# Side-chain edits in a minibinder against an HTH HARE-type domain

This site asks a binder to deal with two kinds of chemistry at once. Tryptophans and aliphatic side chains lie among glutamates, lysines and histidines, so covering nonpolar surface also risks taking water away from charged groups.

The target is an HTH HARE-type domain-containing protein from the Bacteroidota/Chlorobiota group, possibly a single domain of it. Every structure and binding outcome here comes from computation rather than experiment.

Target sequence: MPPKIQLQHPLGKKAISMEKDKYETLKNAVLNFLMAKGESTHTEILQSITEDFKKNKVKFAGSVEWHLEWIKLDMEAKKEIKRIGKSPIKFTML

Starting minibinder, 88 residues: QRELLRSILEDIMLIMSELGLEDGSFEAFAAVDDDVPEKTVIRRIRRPLRRLLRIIRRRGGRVSSKTRRRFYAARRRFINNFGDNDDD

Modelled complex:
Amino acid sequence: MPPKIQLQHPLGKKAISMEKDKYETLKNAVLNFLMAKGESTHTEILQSITEDFKKNKVKFAGSVEWHLEWIKLDMEAKKEIKRIGKSPIKFTML
Amino acid sequence: QRELLRSILEDIMLIMSELGLEDGSFEAFAAVDDDVPEKTVIRRIRRPLRRLLRIIRRRGGRVSSKTRRRFYAARRRFINNFGDNDDD
């Protein structure tokens, strides 16, 4: 049985569990992107991660965007990133 | 009402996880961001709700009462606020 990590929601709502390998792969990609580029939109993060996975031949089971949505919620709950602004909303490291 | 749409999407994702559907057999739809028209976001949420309805009906009693209640509550919230009609 592959190990799972219980994610958190910034408002304390019930959250999903995610396979540890998927969680670590995506979280590291988000952190690396935001450290290099600074504040970015959801689309910019998703495009960069998708390109990096293709370039590095990373085989990711399932939808990257589906899992990225929950990674961002979890990182917000853990005070690792925050949302800034509107039109569009951007994400930045804390 | 993007915050409500995002909340409903989060519930859909939780229901998908409880049903074991998140691992590639069921693609998630795009995030509810400001750069996507609201009508497009509504359609992107309506589609997985309809697909989940079919799956939950097909599985019947193999779906836990907790998951079934969560789904119908999310579906009711969506319909009450945005309608069930694809023709707009």

Each variant is made from the running best, initially the starting design, and compared with it. Edits always refer to the binder.

## 1. F29H

If the binder is given F29H, it will likely bind the target about as well as before. In helix 2, phenylalanine only grazes target E65, and histidine does the same. Neither ring appears to contribute much, and the edit is not kept.

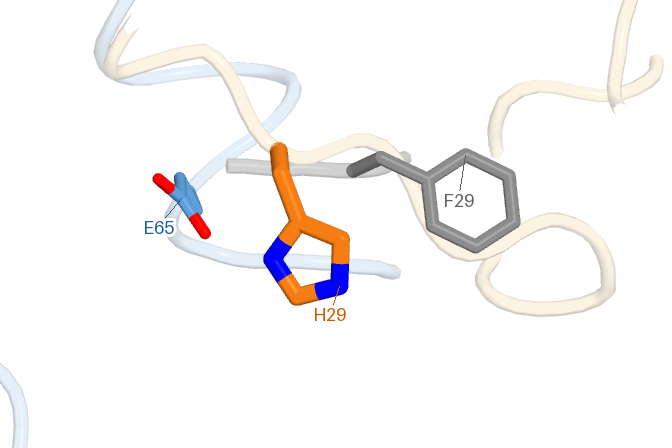
F29H beside target E65, with the old side chain in gray, the new one in orange and the target in blue. Each close-up shows one of several predicted models, with close polar atoms joined by dashes; the discussion ignores those that don't recur across predictions.

## 2. S17I and E22W

With S17I and E22W, predicted affinity falls sharply. Binder S17 in helix 1 normally rests against target I16, and E22 in the following loop against target W66. The variant cannot be placed reliably on the target. The added bulk may crowd this patch, but neither edit can be blamed alone.

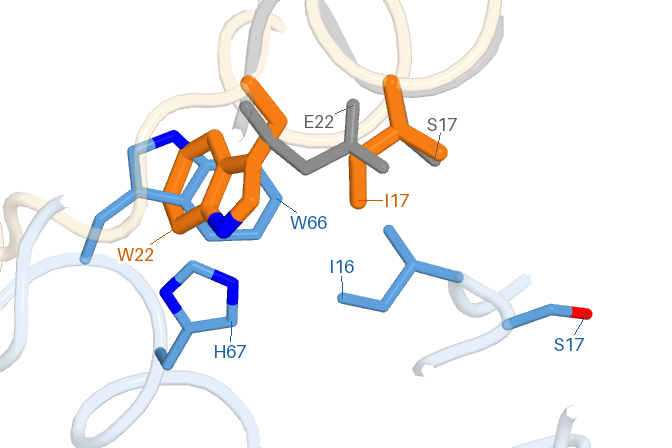
S17I and E22W laid onto the earlier pose, with target I16, S17, W66 and H67.

## 3. E10F and F29Y

The variant carrying E10F and F29Y has much lower computed affinity than the running best. Binder E10 in helix 1 hydrogen-bonds to target H9 and touches L73, whereas F29 has little contact to lose. Phenylalanine cannot make that bond, a plausible cost, though the new pose is too uncertain to check.

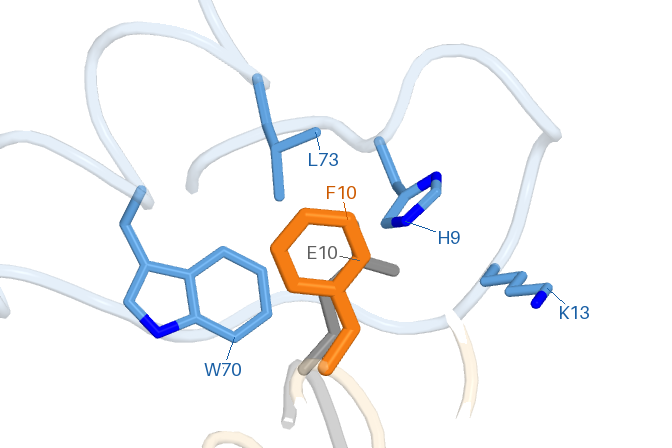
E10F among target H9, K13, W70 and L73.

## 4. R6Y and A28V

For R6Y with A28V, modelled affinity is similar to that of the running best. Tyrosine removes a helix 1 positive charge near target R83 but finds no lasting partner. In helix 2, alanine skims target S63, and valine skims S63 and W66. These seem to be marginal changes, and neither is kept.

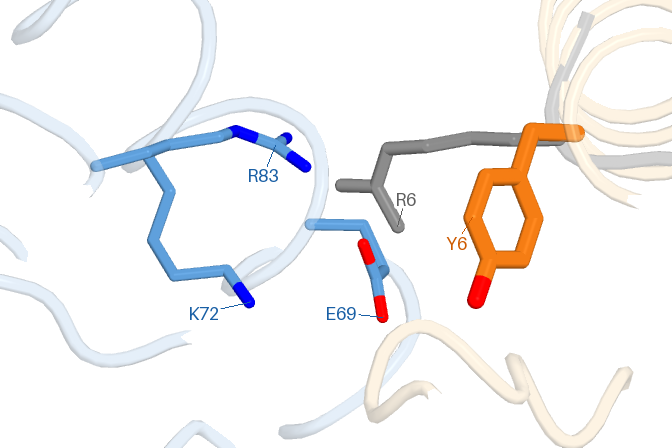
R6Y with target E69, K72 and R83.

## 5. M16V and D23Y

M16V and D23Y bring predicted affinity down. Binder M16 in helix 1 lies against target W66, while loop residue D23 brushes target K22, A61 and G62. No dependable pose emerges afterward. The shorter valine may cover the tryptophan less well, or the tyrosine may fit the loop poorly.

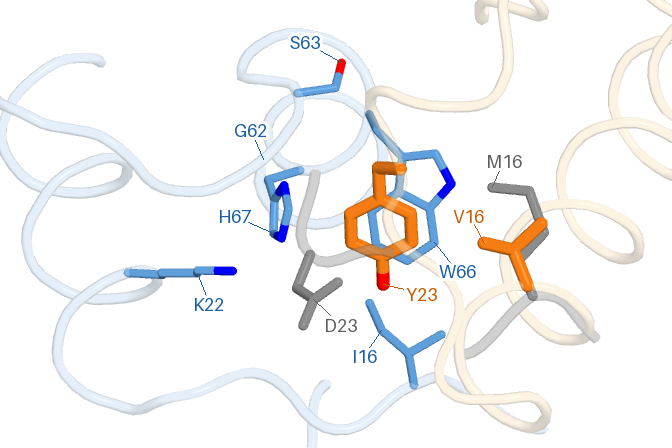
M16V and D23Y laid onto the earlier pose, near target K22, G62, S63 and W66.

## 6. L14Q and D33V

Given L14Q and D33V, the binder is expected to bind far worse. Binder L14 in helix 1 contacts target K14 and I16, and D33 in helix 2 contacts target H42. The variant's placement is unresolved. Polar glutamine may be a poor substitute for leucine's hydrocarbon surface, although valine could share the blame.

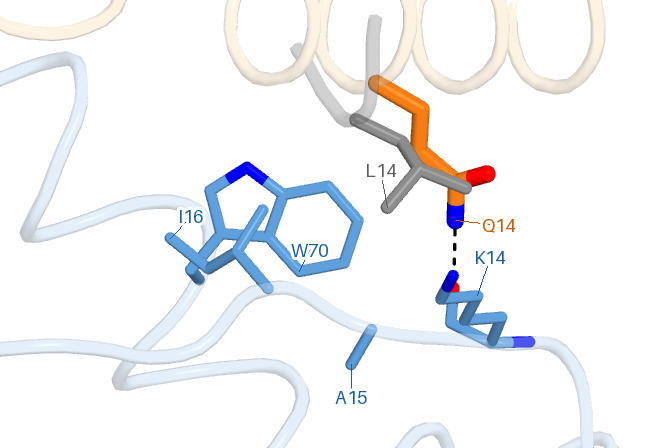
L14Q with target K14, A15, I16 and W70.

## 7. E22F

With E22F, computed affinity falls. Both side chains at this loop position lie against target W66, so the contacts do not explain the loss. An aromatic ring next to a tryptophan is not automatically an improvement.

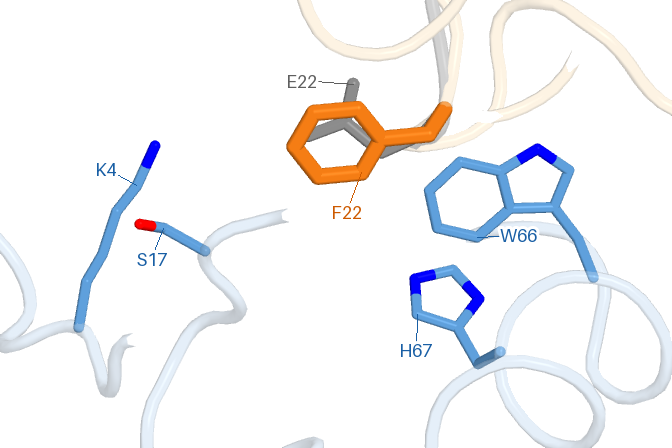
E22F near target K4, S17, W66 and H67.

## 8. L14G and A28T

The L14G and A28T variant shows a large decrease in predicted affinity. Glycine removes the side chain that meets target K14 and I16, while threonine replaces an alanine with only a glancing contact to target S63. The new contacts are uncertain, but lost packing and glycine's tendency to loosen helices are reasonable suspects.

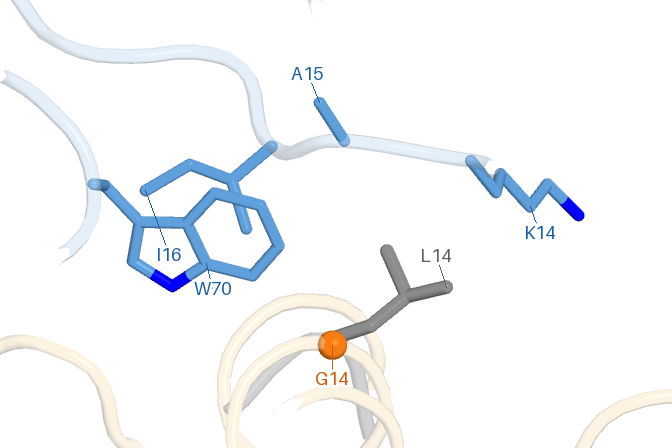
L14G with target K14, A15, I16 and W70.

## 9. F29I and D33H

For F29I with D33H, modelled affinity is much higher. Where phenylalanine hardly reaches target E65, binder I29 sits against E65, W66 and E69. Binder H33 keeps aspartate's contact with target H42, adds E69 and F91, and hydrogen-bonds to E69 and K72. Histidine can both donate and accept hydrogen bonds, which may suit this acid and base.

The pose also shifts, bringing binder E10 against target W70 and binder D11 into a salt bridge with target K13. The two helix 2 edits share the credit and are carried forward as the running best.

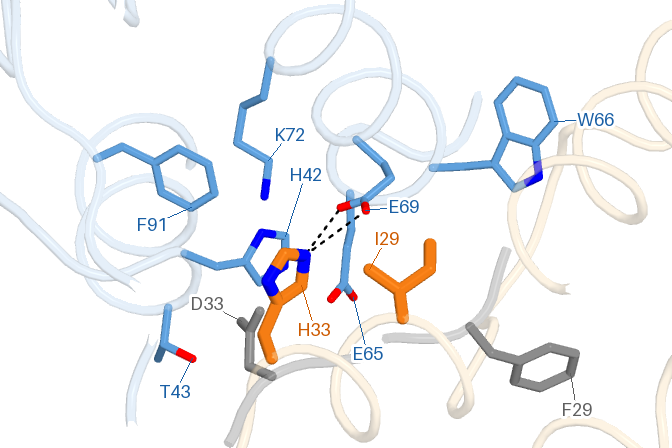
F29I and D33H with target H42, E65, W66, E69, K72 and F91.

## 10. I29T and R70K

I29T and R70K send predicted affinity steeply down. Threonine touches and hydrogen-bonds to target E65 but gives up isoleucine's contacts with W66 and E69. In helix 4, lysine puts a positive charge close to target K14, which arginine only brushes. The new bond seemingly cannot offset lost packing, added repulsion or both.

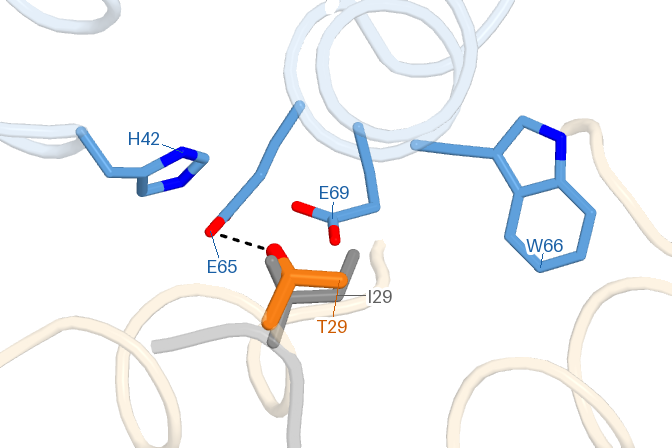
I29T with target H42, E65, W66 and E69.

## 11. D23V and G24Y

If the binder is given D23V and G24Y, it is predicted to bind about the same. In the loop, position 23 trades a faint touch on target S63 for packing against G62, while position 24 loses its backbone hydrogen bond to S63. Binder S25 gains a bond to target E65. Gains and losses may cancel, and neither edit is kept.

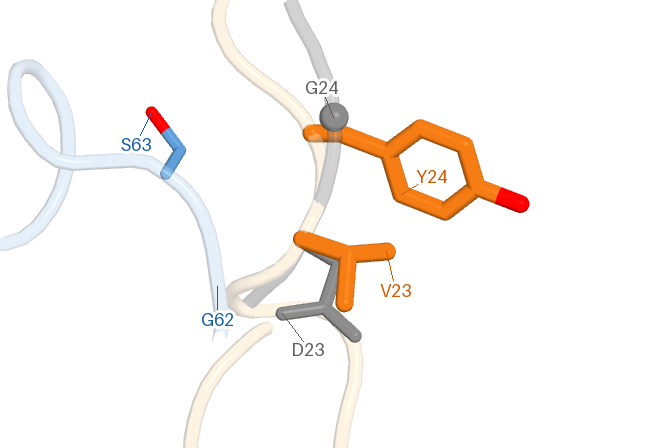
D23V and G24Y beside target G62 and S63.

## 12. L14I and M16Q

With L14I and M16Q, computed affinity rises. Position 14 still meets target K14 but exchanges I16 for W70. Position 16 switches from packing against target W66 to hydrogen-bonding with it. Tryptophan offers both a nonpolar face and a ring NH, and helix 1 may now use both kinds of chemistry. The edits, whose effects are not separated, join the running best.

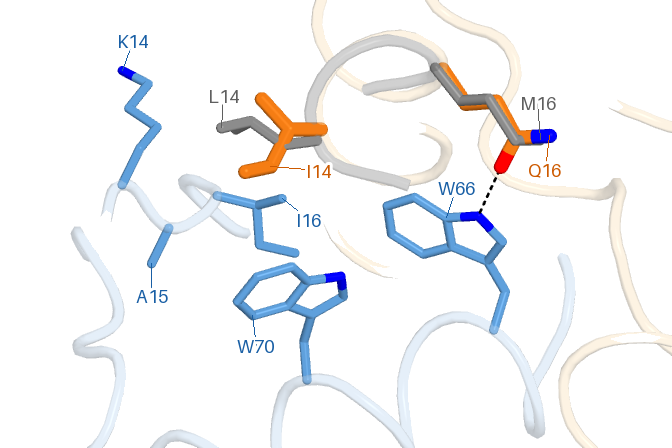
L14I and M16Q with target K14, I16, W66 and W70.

## 13. Q16V and I29K

The variant with Q16V and I29K has greatly decreased predicted affinity. Valine touches target W66 but cannot keep glutamine's hydrogen bond. Lysine holds none of isoleucine's contacts with target E65, W66 and E69, despite the opposite charge of the glutamates. The pose shifts, and binder S17 and E22 also leave W66, suggesting wider disruption.

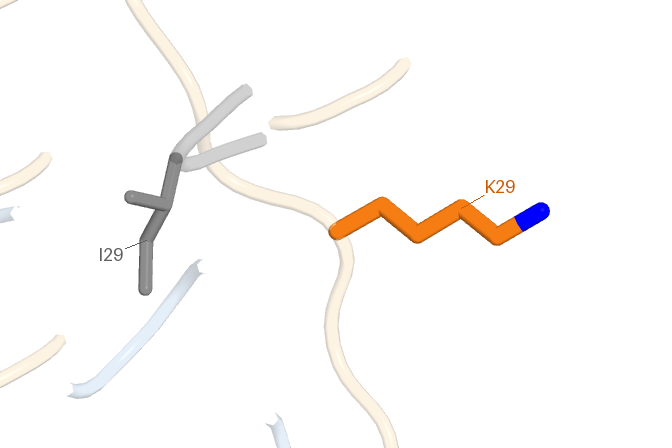
I29K with the old binder laid onto the new pose, and no target residue near enough to draw.

## 14. F26D

For F26D, modelled affinity is much higher than that of the running best. In helix 2, phenylalanine leans on target S63, whereas aspartate hydrogen-bonds to it and contacts E65. Binder E22 gains a backbone-to-backbone bond with S63 and trades its hydrogen bond to target H67 for packing. Better anchoring at S63 apparently outweighs placing an acid near E65. This single edit is carried forward.

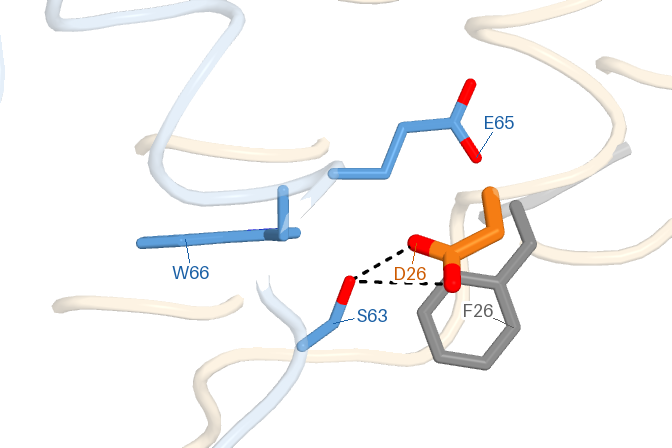
F26D beside target S63, E65 and W66.

## 15. H33K and R70A

H33K and R70A move predicted affinity down. Lysine keeps the contact with target H42 and forms a salt bridge with E69, but loses F91 and replaces the hydrogen bond to K72 with a nearby like charge. Alanine removes both packing and repulsion at target K14. Histidine probably suits the mixed charges better, though R70A may contribute.

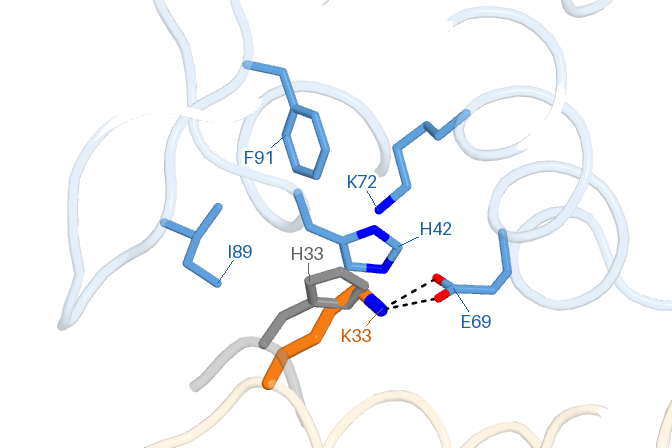
H33K among target H42, E69, K72, I89 and F91.

## 16. T40V and R58S

Given T40V and R58S, the binder is expected to bind much as before. Both positions are in helix 3 and have no persistent target contact before or after, which fits the outcome. The running best is unchanged.

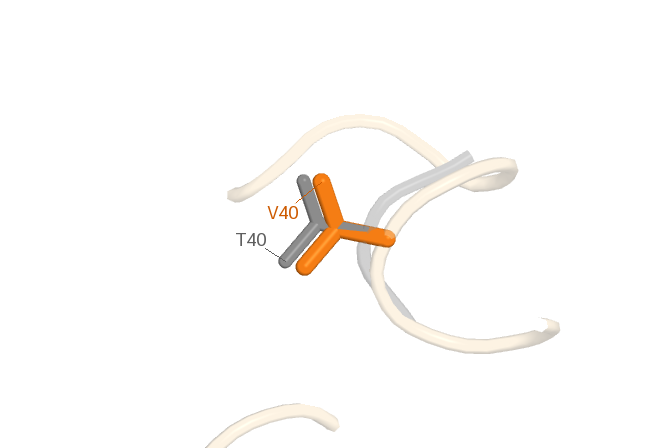
T40V, with no target residue near enough to draw.

## 17. S17V

With S17V, computed affinity falls. Serine and valine both touch target I16 and W66, so the contacts offer no explanation. Valine branches close to the backbone and may fit awkwardly here in helix 1.

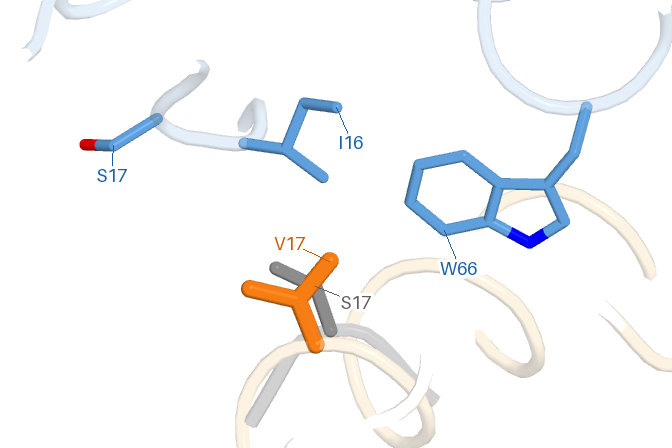
S17V with target I16, S17 and W66.

## 18. Q16A and S25R

The Q16A and S25R variant has far lower predicted affinity than the running best. Alanine loses the hydrogen bond to target W66, and arginine in the loop loses serine's faint contact with it. Binder E22 also gives up its backbone bond to target S63, while regaining a bond to H67. The lost bonds may explain the drop, but neither edit is isolated.

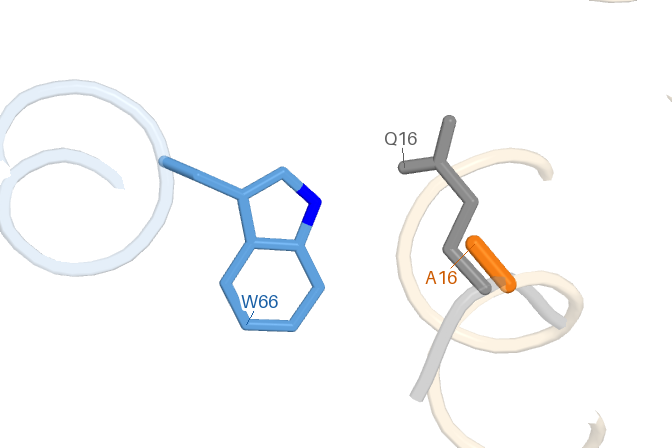
Q16A beside target W66.

## 19. S17D

For S17D, modelled affinity is about level with the running best. Aspartate keeps serine's contacts with target I16 and W66. Compared with valine, this suggests that the position prefers a small polar side chain without branching next to the backbone. The edit is not kept.

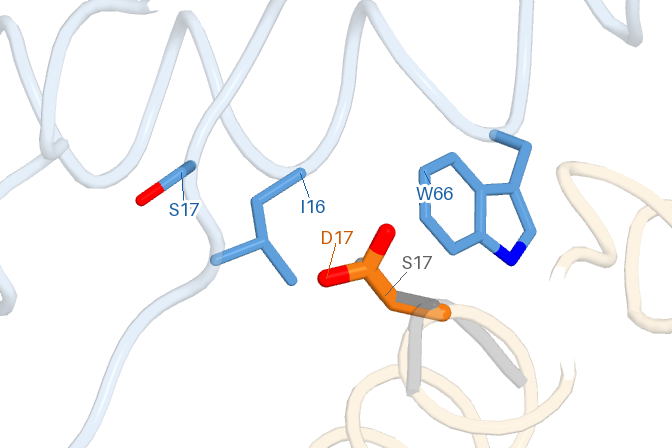
S17D with target I16, S17 and W66.

## The overall best design

The best design is variant 14, which carries L14I, M16Q, F26D, F29I and D33H. It is predicted to bind far better than the start, and its interface is modelled with confidence.

Final sequence: QRELLRSILEDIMIIQSELGLEDGSDEAIAAVHDDVPEKTVIRRIRRPLRRLLRIIRRRGGRVSSKTRRRFYAARRRFINNFGDNDDD

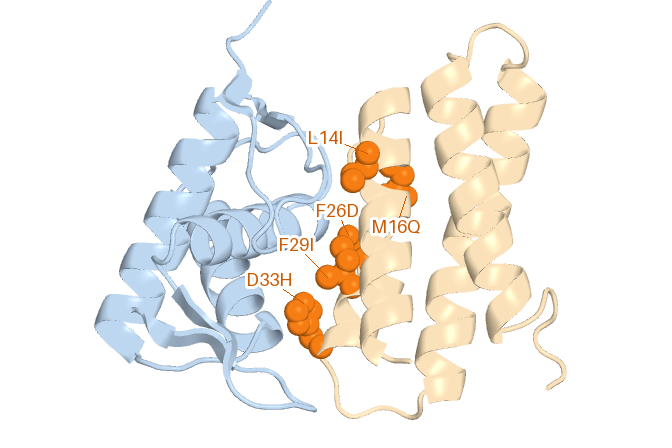
The final complex, with the target in pale blue, the binder in pale orange and side chains that differ from the start as orange spheres.

## What this target wants from a binder

The predictions favor an interface built from helix 1, helix 2 and the loop between them. In helix 1, binder M13 and I14 supply nonpolar surface for the target's tryptophans, Q16 hydrogen-bonds to target W66, and E10 to target H9. Position 17 suits serine or aspartate. In the loop, glutamate at 22 is favored over phenylalanine, and in the final model it pairs with target K22.

In helix 2, the predictions favor a short hydrogen-bond acceptor at 26 for target S63, a branched hydrocarbon at 29 against target E65 and E69, and histidine at 33 to link target E69 and K72. Only the gain at 26 is shown by a single edit.

The clearest things to avoid are valine at binder position 17 and phenylalanine at 22. Paired edits also argue, less directly, against phenylalanine at 10, glycine or glutamine at 14, alanine or valine at 16, threonine or lysine at 29, and lysine at 33.